Q: The target is a reactive intermediate/imine deaminase from Bacteroidota, with this sequence: MQAQEKTEVTLPLSSSLKVGDLLFISGQIGIHPKTSQLSNSSFEEESKQVMENLKNELKKHNLTMEDLVSTTIYLKDMKQYDELNKVYSNYFMNTFPTRTCIAIQELPAKASVEISAIAHFKNNK

The binder is a nanobody, numbered sequentially along its chain, starting as: EVQLVESGGGLVQPGGSLRLSCAASGFNIGDGYAIGWVRRAPGKGEELVAYIITLLELTWYADSVKGRFTISADISKNTAYLQMNSLRVEDTAVYYCARFRGPYGGDNSLDYWGQGTLVTVSS

A model of the two together, with the target as the first chain:
């Protein structure tokens, strides 16, 4: 008998979904997982939080950033492209996934950057 | 300490209306959490009825209540509301306000809920 009844009710949303050997990862924005607030003290900090959120989603599936095969980057302002690249590049050691980067008018929570991705499960482990 | 306190339940005739309130404390409903309503009818399991994530301006409704129920929030009062119109006998349930870890950085799981408020729809 639990002190707090465990329920199976969850939000009807998928942060990621495995289909065959691929993991489809919903767009990540720079909301900090502990505070639930956008980490927007600077574009650099916001971008780091996006990459950390992506990395953490992969970790839930025993994957790393090296398992990414594709990323799609949505920027509010293309003037931030070079600063994004500096942050982004630090998260890859050997190979980079394929990438699309476009500018858009608006993102949720007034975010400046969002990244969605696809990863691959090697050897079906 | 996170707390959610429901109010506004009662007895109402079919076709009537009620407004449920969920006063939150220990966190800001303006953050990336989802605040939702889960109902438990006699002899039935739990059903997520609606949720709102104010930070994302996102609302969602179960098909069973679309067009009849409206969820909203007042960040300044740290309170969420469920307006229930065109009530039916099958809406009879205990309604729980619940907090969910949202889709960003969370796992969409329910982590806190209140004691519930009874809604009875009967002629």
């Amino acid at each position: 008998m639990q002190a707090q009844e465990k329920t199976e009710v969850t939000l009807p949303l998928s942060s990621s979904l495995k289909v065959g050997d691929l993991l489809f990862i919903s767009g990540q924005i720079g909301i900090h997982p502990k505070t639930s607030q956008l980490s927007n003290s600077s574009f650099e900090e916001e971008s780091k939080q996006v990459m950390e959120n992506l990395k953490n989603e992969l970790k839930k599936h025993n994957l790393t950033m090296e398992d990414l095969v594709s990323t799609t980057i949505y920027l509010k302002d293309m003037k931030q492209y070079d600063e994004l690249n500096k942050v982004y590049s630090n998260y890859f050691m050997n190979t980079f996934p394929t990438r699309t980067c476009i500018a858009i008018q608006e993102l949720p929570a007034k975010a400046s950057v969002e990244i969605s991705a696809i990863a691959h499960f090697k050897n079906n482990k | 300490e996170v707390q959610l306190v429901e109010s506004g339940g009662g007895l109402v005739q079919p076709g009537g209306s009620l407004r449920l309130s969920c006063a939150a404390s220990g966190f800001n409903i303006g953050d990336g959490y989802a605040i939702g309503w889960v109902r438990r009818a006699p002899g039935k399991g739990e059903e997520l009825v609606a949720y709102i994530i104010t930070l994302l301006e996102l609302t969602w409704y179960a098909d069973s209540v679309k067009g009849r129920f409206t969820i909203s929030a007042d960040i300044s009062k740290n309170t969420a509301y469920l307006q229930m119109n065109s009530l039916r006998v099958e809406d009879t349930a205990v309604y729980y306000c619940a907090r969910f870890r949202g889709p960003y950085g969370g796992d969409n799981s329910l982590d806190y809920w209140g004691q519930g408020t009874l809604v009875t729809v009967s002629s």

What is the site like?

A: It is mostly loops, including a largely hydrophobic stretch near the target's N-terminus, plus the edge of a helix. All structures and outcomes here are computed, and none is measured.

Q: How would you summarise the effect of Asn108Asp, in CDR3?

A: Predicted binding is greatly reduced, so the parent, the best design so far, stays. Asn108 lies against target Leu11, pairs with its backbone and hydrogen-bonds to the backbone of target Leu13. The candidate has no reliable pose, perhaps because aspartate lacks the amide's hydrogen-bond donor.

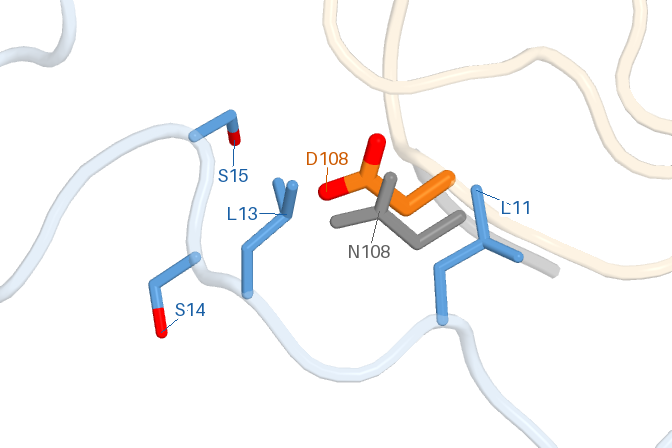
Asn108Asp near target Leu11, Leu13 and Ser15, with the old side chain gray, the new one orange and target residues blue. Each close-up shows one of several predicted models, with close polar atoms joined by dashes; some don't hold up in repeat predictions, and the text doesn't count them.

Q: Does Tyr33Arg, in CDR1, disrupt association?

A: Yes, severely in the prediction, and it is dropped. Tyr33 rests on target Ser36, while the arginine candidate cannot be placed with confidence. Positive charge may be unwelcome near target Lys34.

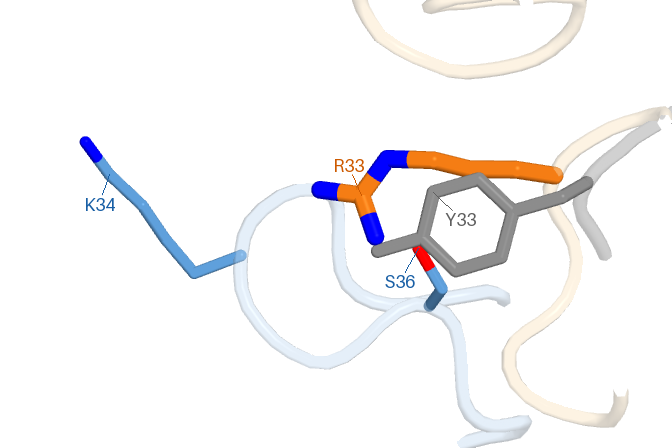
Tyr33Arg beside target Lys34 and Ser36.

Q: How does Phe100Ser, in CDR3, look?

A: Poor: modelled binding deteriorates sharply, so the parent stands. Phe100 covers target Val9, Thr10 and Leu11. Small, polar serine probably leaves that greasy stretch exposed, and no dependable pose emerges.

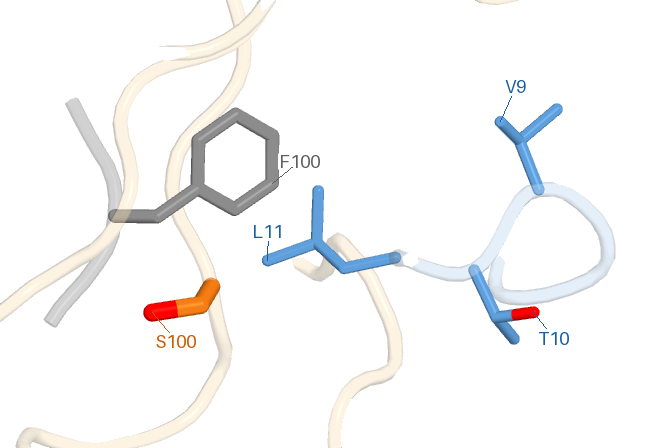
Phe100Ser with target Val9, Thr10 and Leu11.

Q: If we make Tyr51Thr, in CDR2, do we lose affinity?

A: No, predicted affinity is roughly kept, though the parent is not replaced. Tyrosine spans target Leu11, Pro12 and Leu13, whereas the shorter threonine reaches only Leu11. Binder Leu48 gains contact with target Val9, which may compensate.

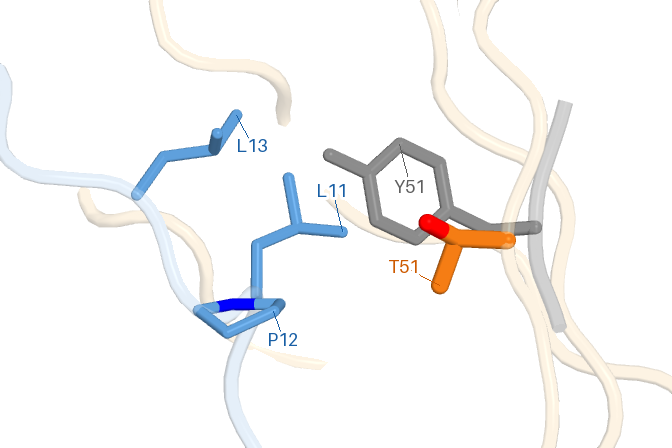
Tyr51Thr with target Leu11, Pro12 and Leu13.

Q: Which direction does binding move with Leu55His, in CDR2?

A: Steeply downward in the prediction, so leucine stays. It sits against target Ile31 and Ala109, a nonpolar patch that probably suits a polar ring poorly. The candidate's placement is uncertain.

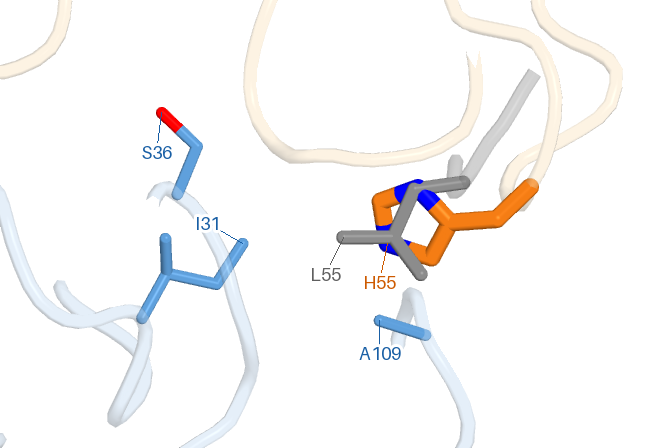
Leu55His laid onto the parent's pose, near target Ile31 and Ala109.

Q: What is the consequence of Asp31Lys, in CDR1?

A: Much weaker predicted binding, and it is set aside. Asp31 contacts target Ser36 and Gln37, hydrogen-bonding to the latter. Lysine gives no trustworthy pose, suggesting that this polar loop prefers a short hydrogen-bond acceptor.

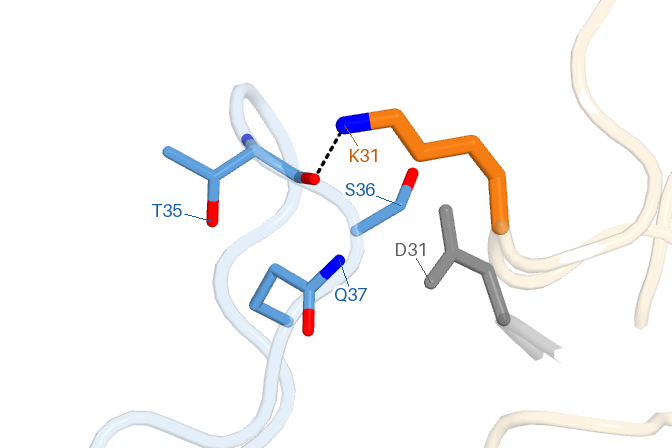
Asp31Lys beside target Thr35, Ser36 and Gln37.

Q: Does Leu58Glu, in CDR2, disrupt association?

A: No, modelled association is promoted, and this becomes the parent. Leucine has no lasting target contact, and glutamate only grazes target Leu13, so the contacts do not explain the gain.

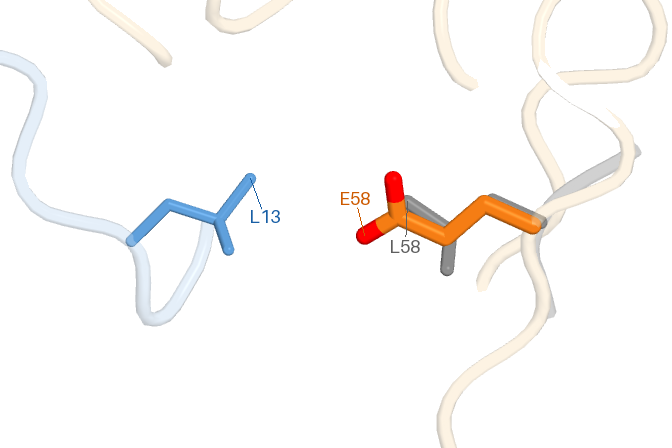
Leu58Glu near target Leu13.

Q: How does Gly32Leu, in CDR1, look for binding?

A: Poor, with a large predicted loss, so glycine remains. Its backbone hydrogen-bonds to that of target Ser36. Such a close approach may leave no room for leucine, which yields no convincing pose.

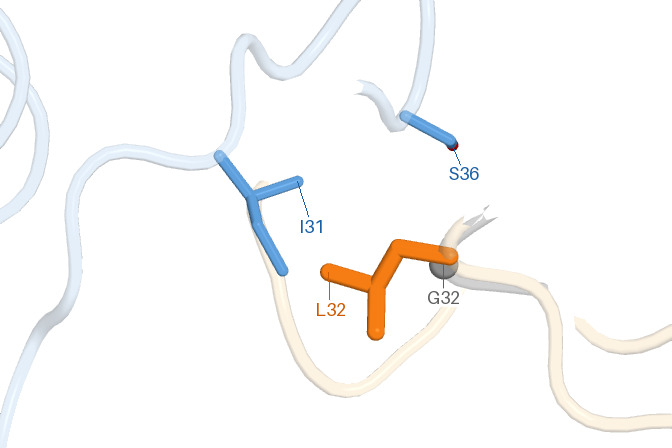
Gly32Leu laid onto the parent's pose, near target Ile31 and Ser36.

Q: Do we lose affinity with Pro103Gln, in CDR3?

A: No, expected affinity is about level, and the parent stays. Proline touches target Leu13 and bonds through its backbone to target Ser15; glutamine lies against both. Elsewhere, binder Glu46 gains a hydrogen bond to target Thr7, while binder Leu48 and Tyr51 lose some packing, so the changes may cancel.

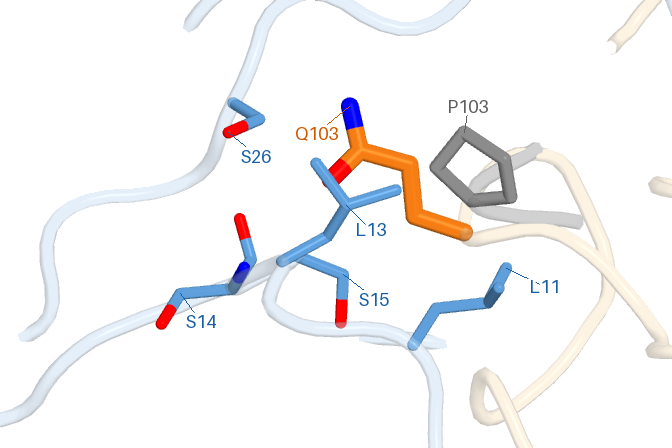
Pro103Gln with target Leu11, Leu13 and Ser15.

Q: Which way does binding move with Tyr51Arg?

A: Far downward, as computed, and it is discarded. Tyrosine lies across target Leu11, Pro12 and Leu13, but arginine leaves the pose unresolved. Since threonine is tolerated, the likely trouble is a long, charged side chain on a hydrophobic surface.

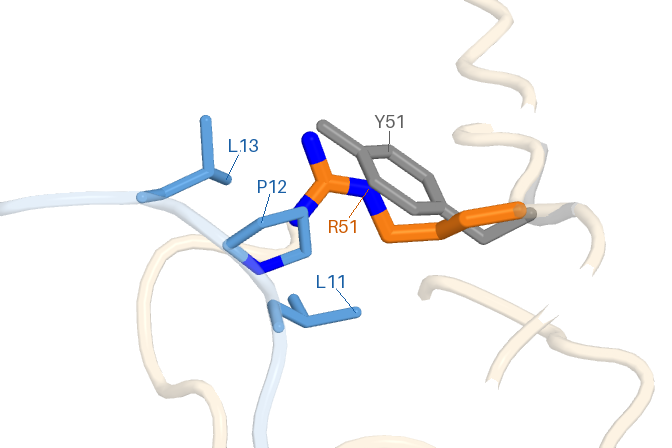
Tyr51Arg laid onto the parent's pose, near target Leu11, Pro12 and Leu13.

Q: How would you sum up Gly102Tyr, in CDR3?

A: Enhanced predicted binding, making this the parent. Glycine merely brushes target Leu11, whereas tyrosine rests on target Ile31, plausibly burying more nonpolar surface. Binder Pro103 and Asn108 gain contacts with target Leu11, and binder Tyr104 shifts its packing from target Gln28 and Ile29 to Leu13. Binder Arg101 loses its hydrogen bond to the backbone of target Pro33.

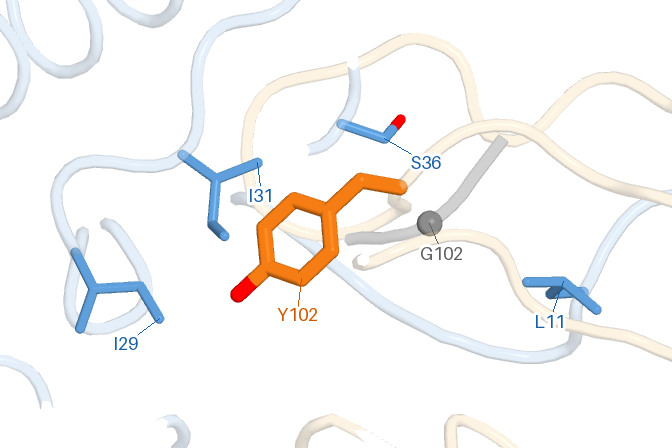
Gly102Tyr with target Leu11, Ile29 and Ile31.

Q: Does Pro103His disrupt association?

A: Yes, predicted association suffers badly, so proline is retained. It now nestles against target Leu11 and Leu13, while histidine gives no reliable pose. An imidazole ring may fit less easily than flexible glutamine, although those candidates have different parents.

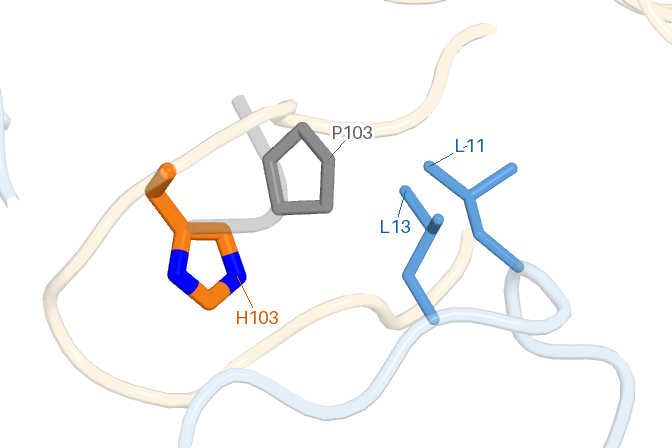
Pro103His beside target Leu11 and Leu13.

Q: How does Gly105Ser, in CDR3, look?

A: Unremarkable, with modelled binding about unchanged and the parent kept. Both residues skim target Ser15, Gln28 and Glu57, and serine trades a faint contact with target Lys60 for one with Asn53. Its hydroxyl seems to find no firm partner.

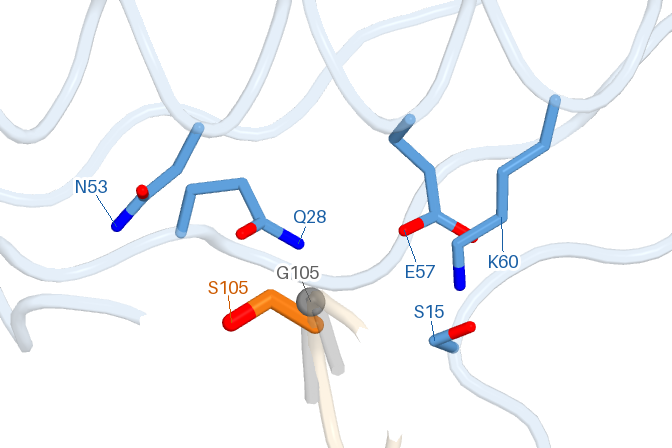
Gly105Ser near target Ser15, Gln28, Asn53, Glu57 and Lys60.

Q: If we make Tyr33Asp, do we lose affinity?

A: No, predicted affinity rises, and the substitution is carried forward. Packing against target Ser36 becomes a hydrogen bond. Binder Asp31 gains contact with that serine, and binder Arg101 hydrogen-bonds to it and to the backbone of target Lys34. A short carboxylate may help organise this polar network, unlike arginine at position 33.

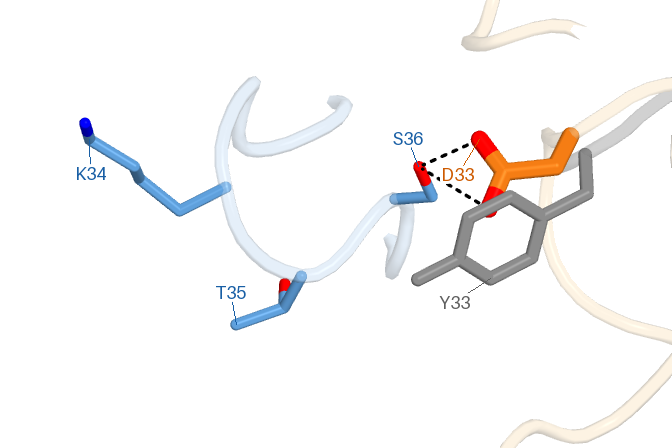
Tyr33Asp beside target Lys34, Thr35 and Ser36.

Q: Which direction does binding take with Ser109Gly, in CDR3?

A: Upward in the prediction, giving a new parent. Neither residue keeps contact with the target. Binder Leu48 loses target Pro12, binder Tyr51 loses target Leu13, and binder Asn108 loses a hydrogen bond to the backbone of target Leu11. These changes leave the gain unexplained.

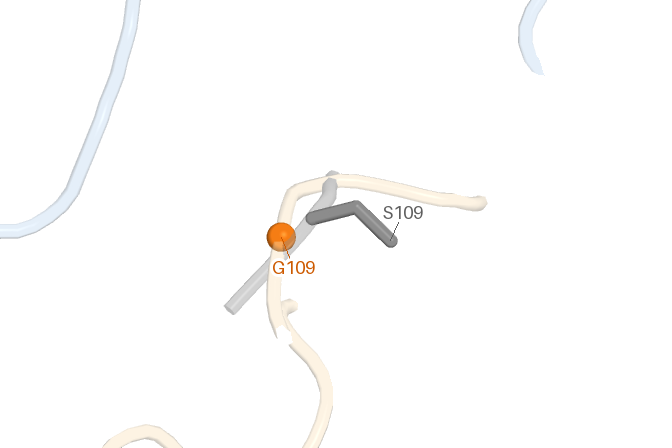
Ser109Gly, with no target residue close enough to draw.

Q: What is the consequence of Tyr102Leu?

A: Greatly reduced predicted binding, so tyrosine stays. Leucine gives up target Ile31 and only grazes target Leu11 and Leu13. Binder Pro103 and Tyr104 lose their packing on that stretch, which new contacts from binder Leu55, Leu56 and Pro103 apparently cannot offset. The aromatic ring may also support the loop's arrangement.

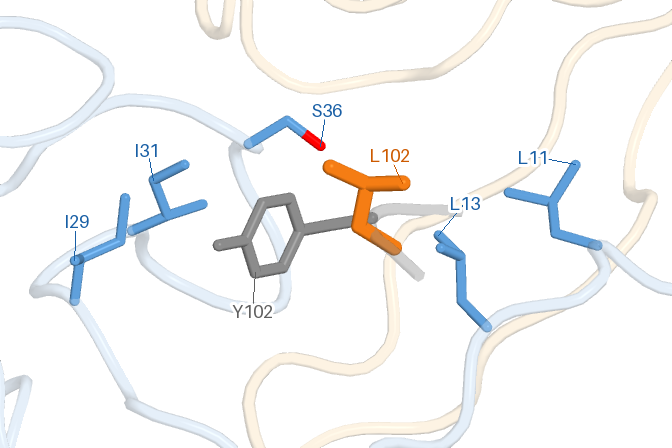
Tyr102Leu with target Leu11, Leu13 and Ile31.

Q: Does Asp31Tyr disrupt association?

A: Yes, strongly in the model, and aspartate stays. Both residues contact target Ser36 and Gln37. Binder Gly106 loses its backbone hydrogen bond to target Lys60, yet packing grows on target Leu11 and Ile31, so the contacts do not clearly explain so large a fall.

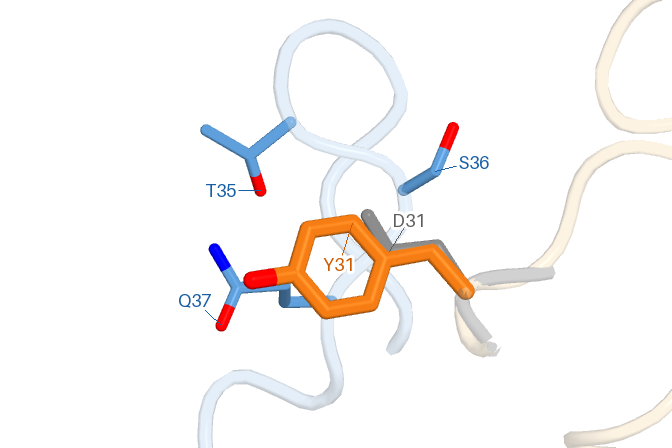
Asp31Tyr beside target Thr35, Ser36 and Gln37.

Q: Which design is best overall?

A: The one combining Leu58Glu, Gly102Tyr, Tyr33Asp and Ser109Gly. It is predicted to bind far better than the start, with a confidently modelled interface.

Its sequence is: EVQLVESGGGLVQPGGSLRLSCAASGFNIGDGDAIGWVRRAPGKGEELVAYIITLLEETWYADSVKGRFTISADISKNTAYLQMNSLRVEDTAVYYCARFRYPYGGDNGLDYWGQGTLVTVSS

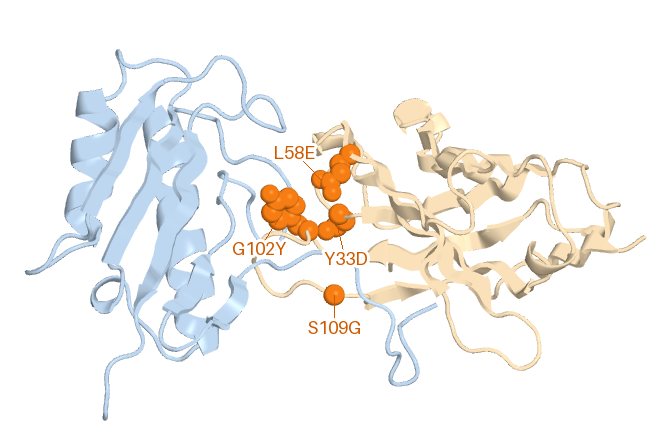
The final complex, with the target pale blue, the binder pale orange and side chains that differ from the start as orange spheres.

Q: What does this target want from a binder?

A: The predictions favor nonpolar cover for target Val9 through Leu13, supplied by binder Phe100, Tyr51, Trp60, Pro103 and Tyr104, with framework Val38 and Leu48. They also favor binder Tyr102 against target Ile31 and binder Leu55 against target Ala109.

Around target Ser36, they prefer short acidic side chains at binder positions 31 and 33, glycine between them, and hydrogen bonds from binder Arg101. Binder position 108 does better with an amide, which finally bonds to target Ser15. Binder Glu58 and Gly109 help for reasons the contacts do not reveal.

In the binder, Thr51, Gln103 and Ser105 are tolerated without benefit. The predictions argue against positive charge at 31, 33 or 51, bulk at 31 or 32, histidine at 55 or 103, serine at 100, leucine at 102 and aspartate at 108.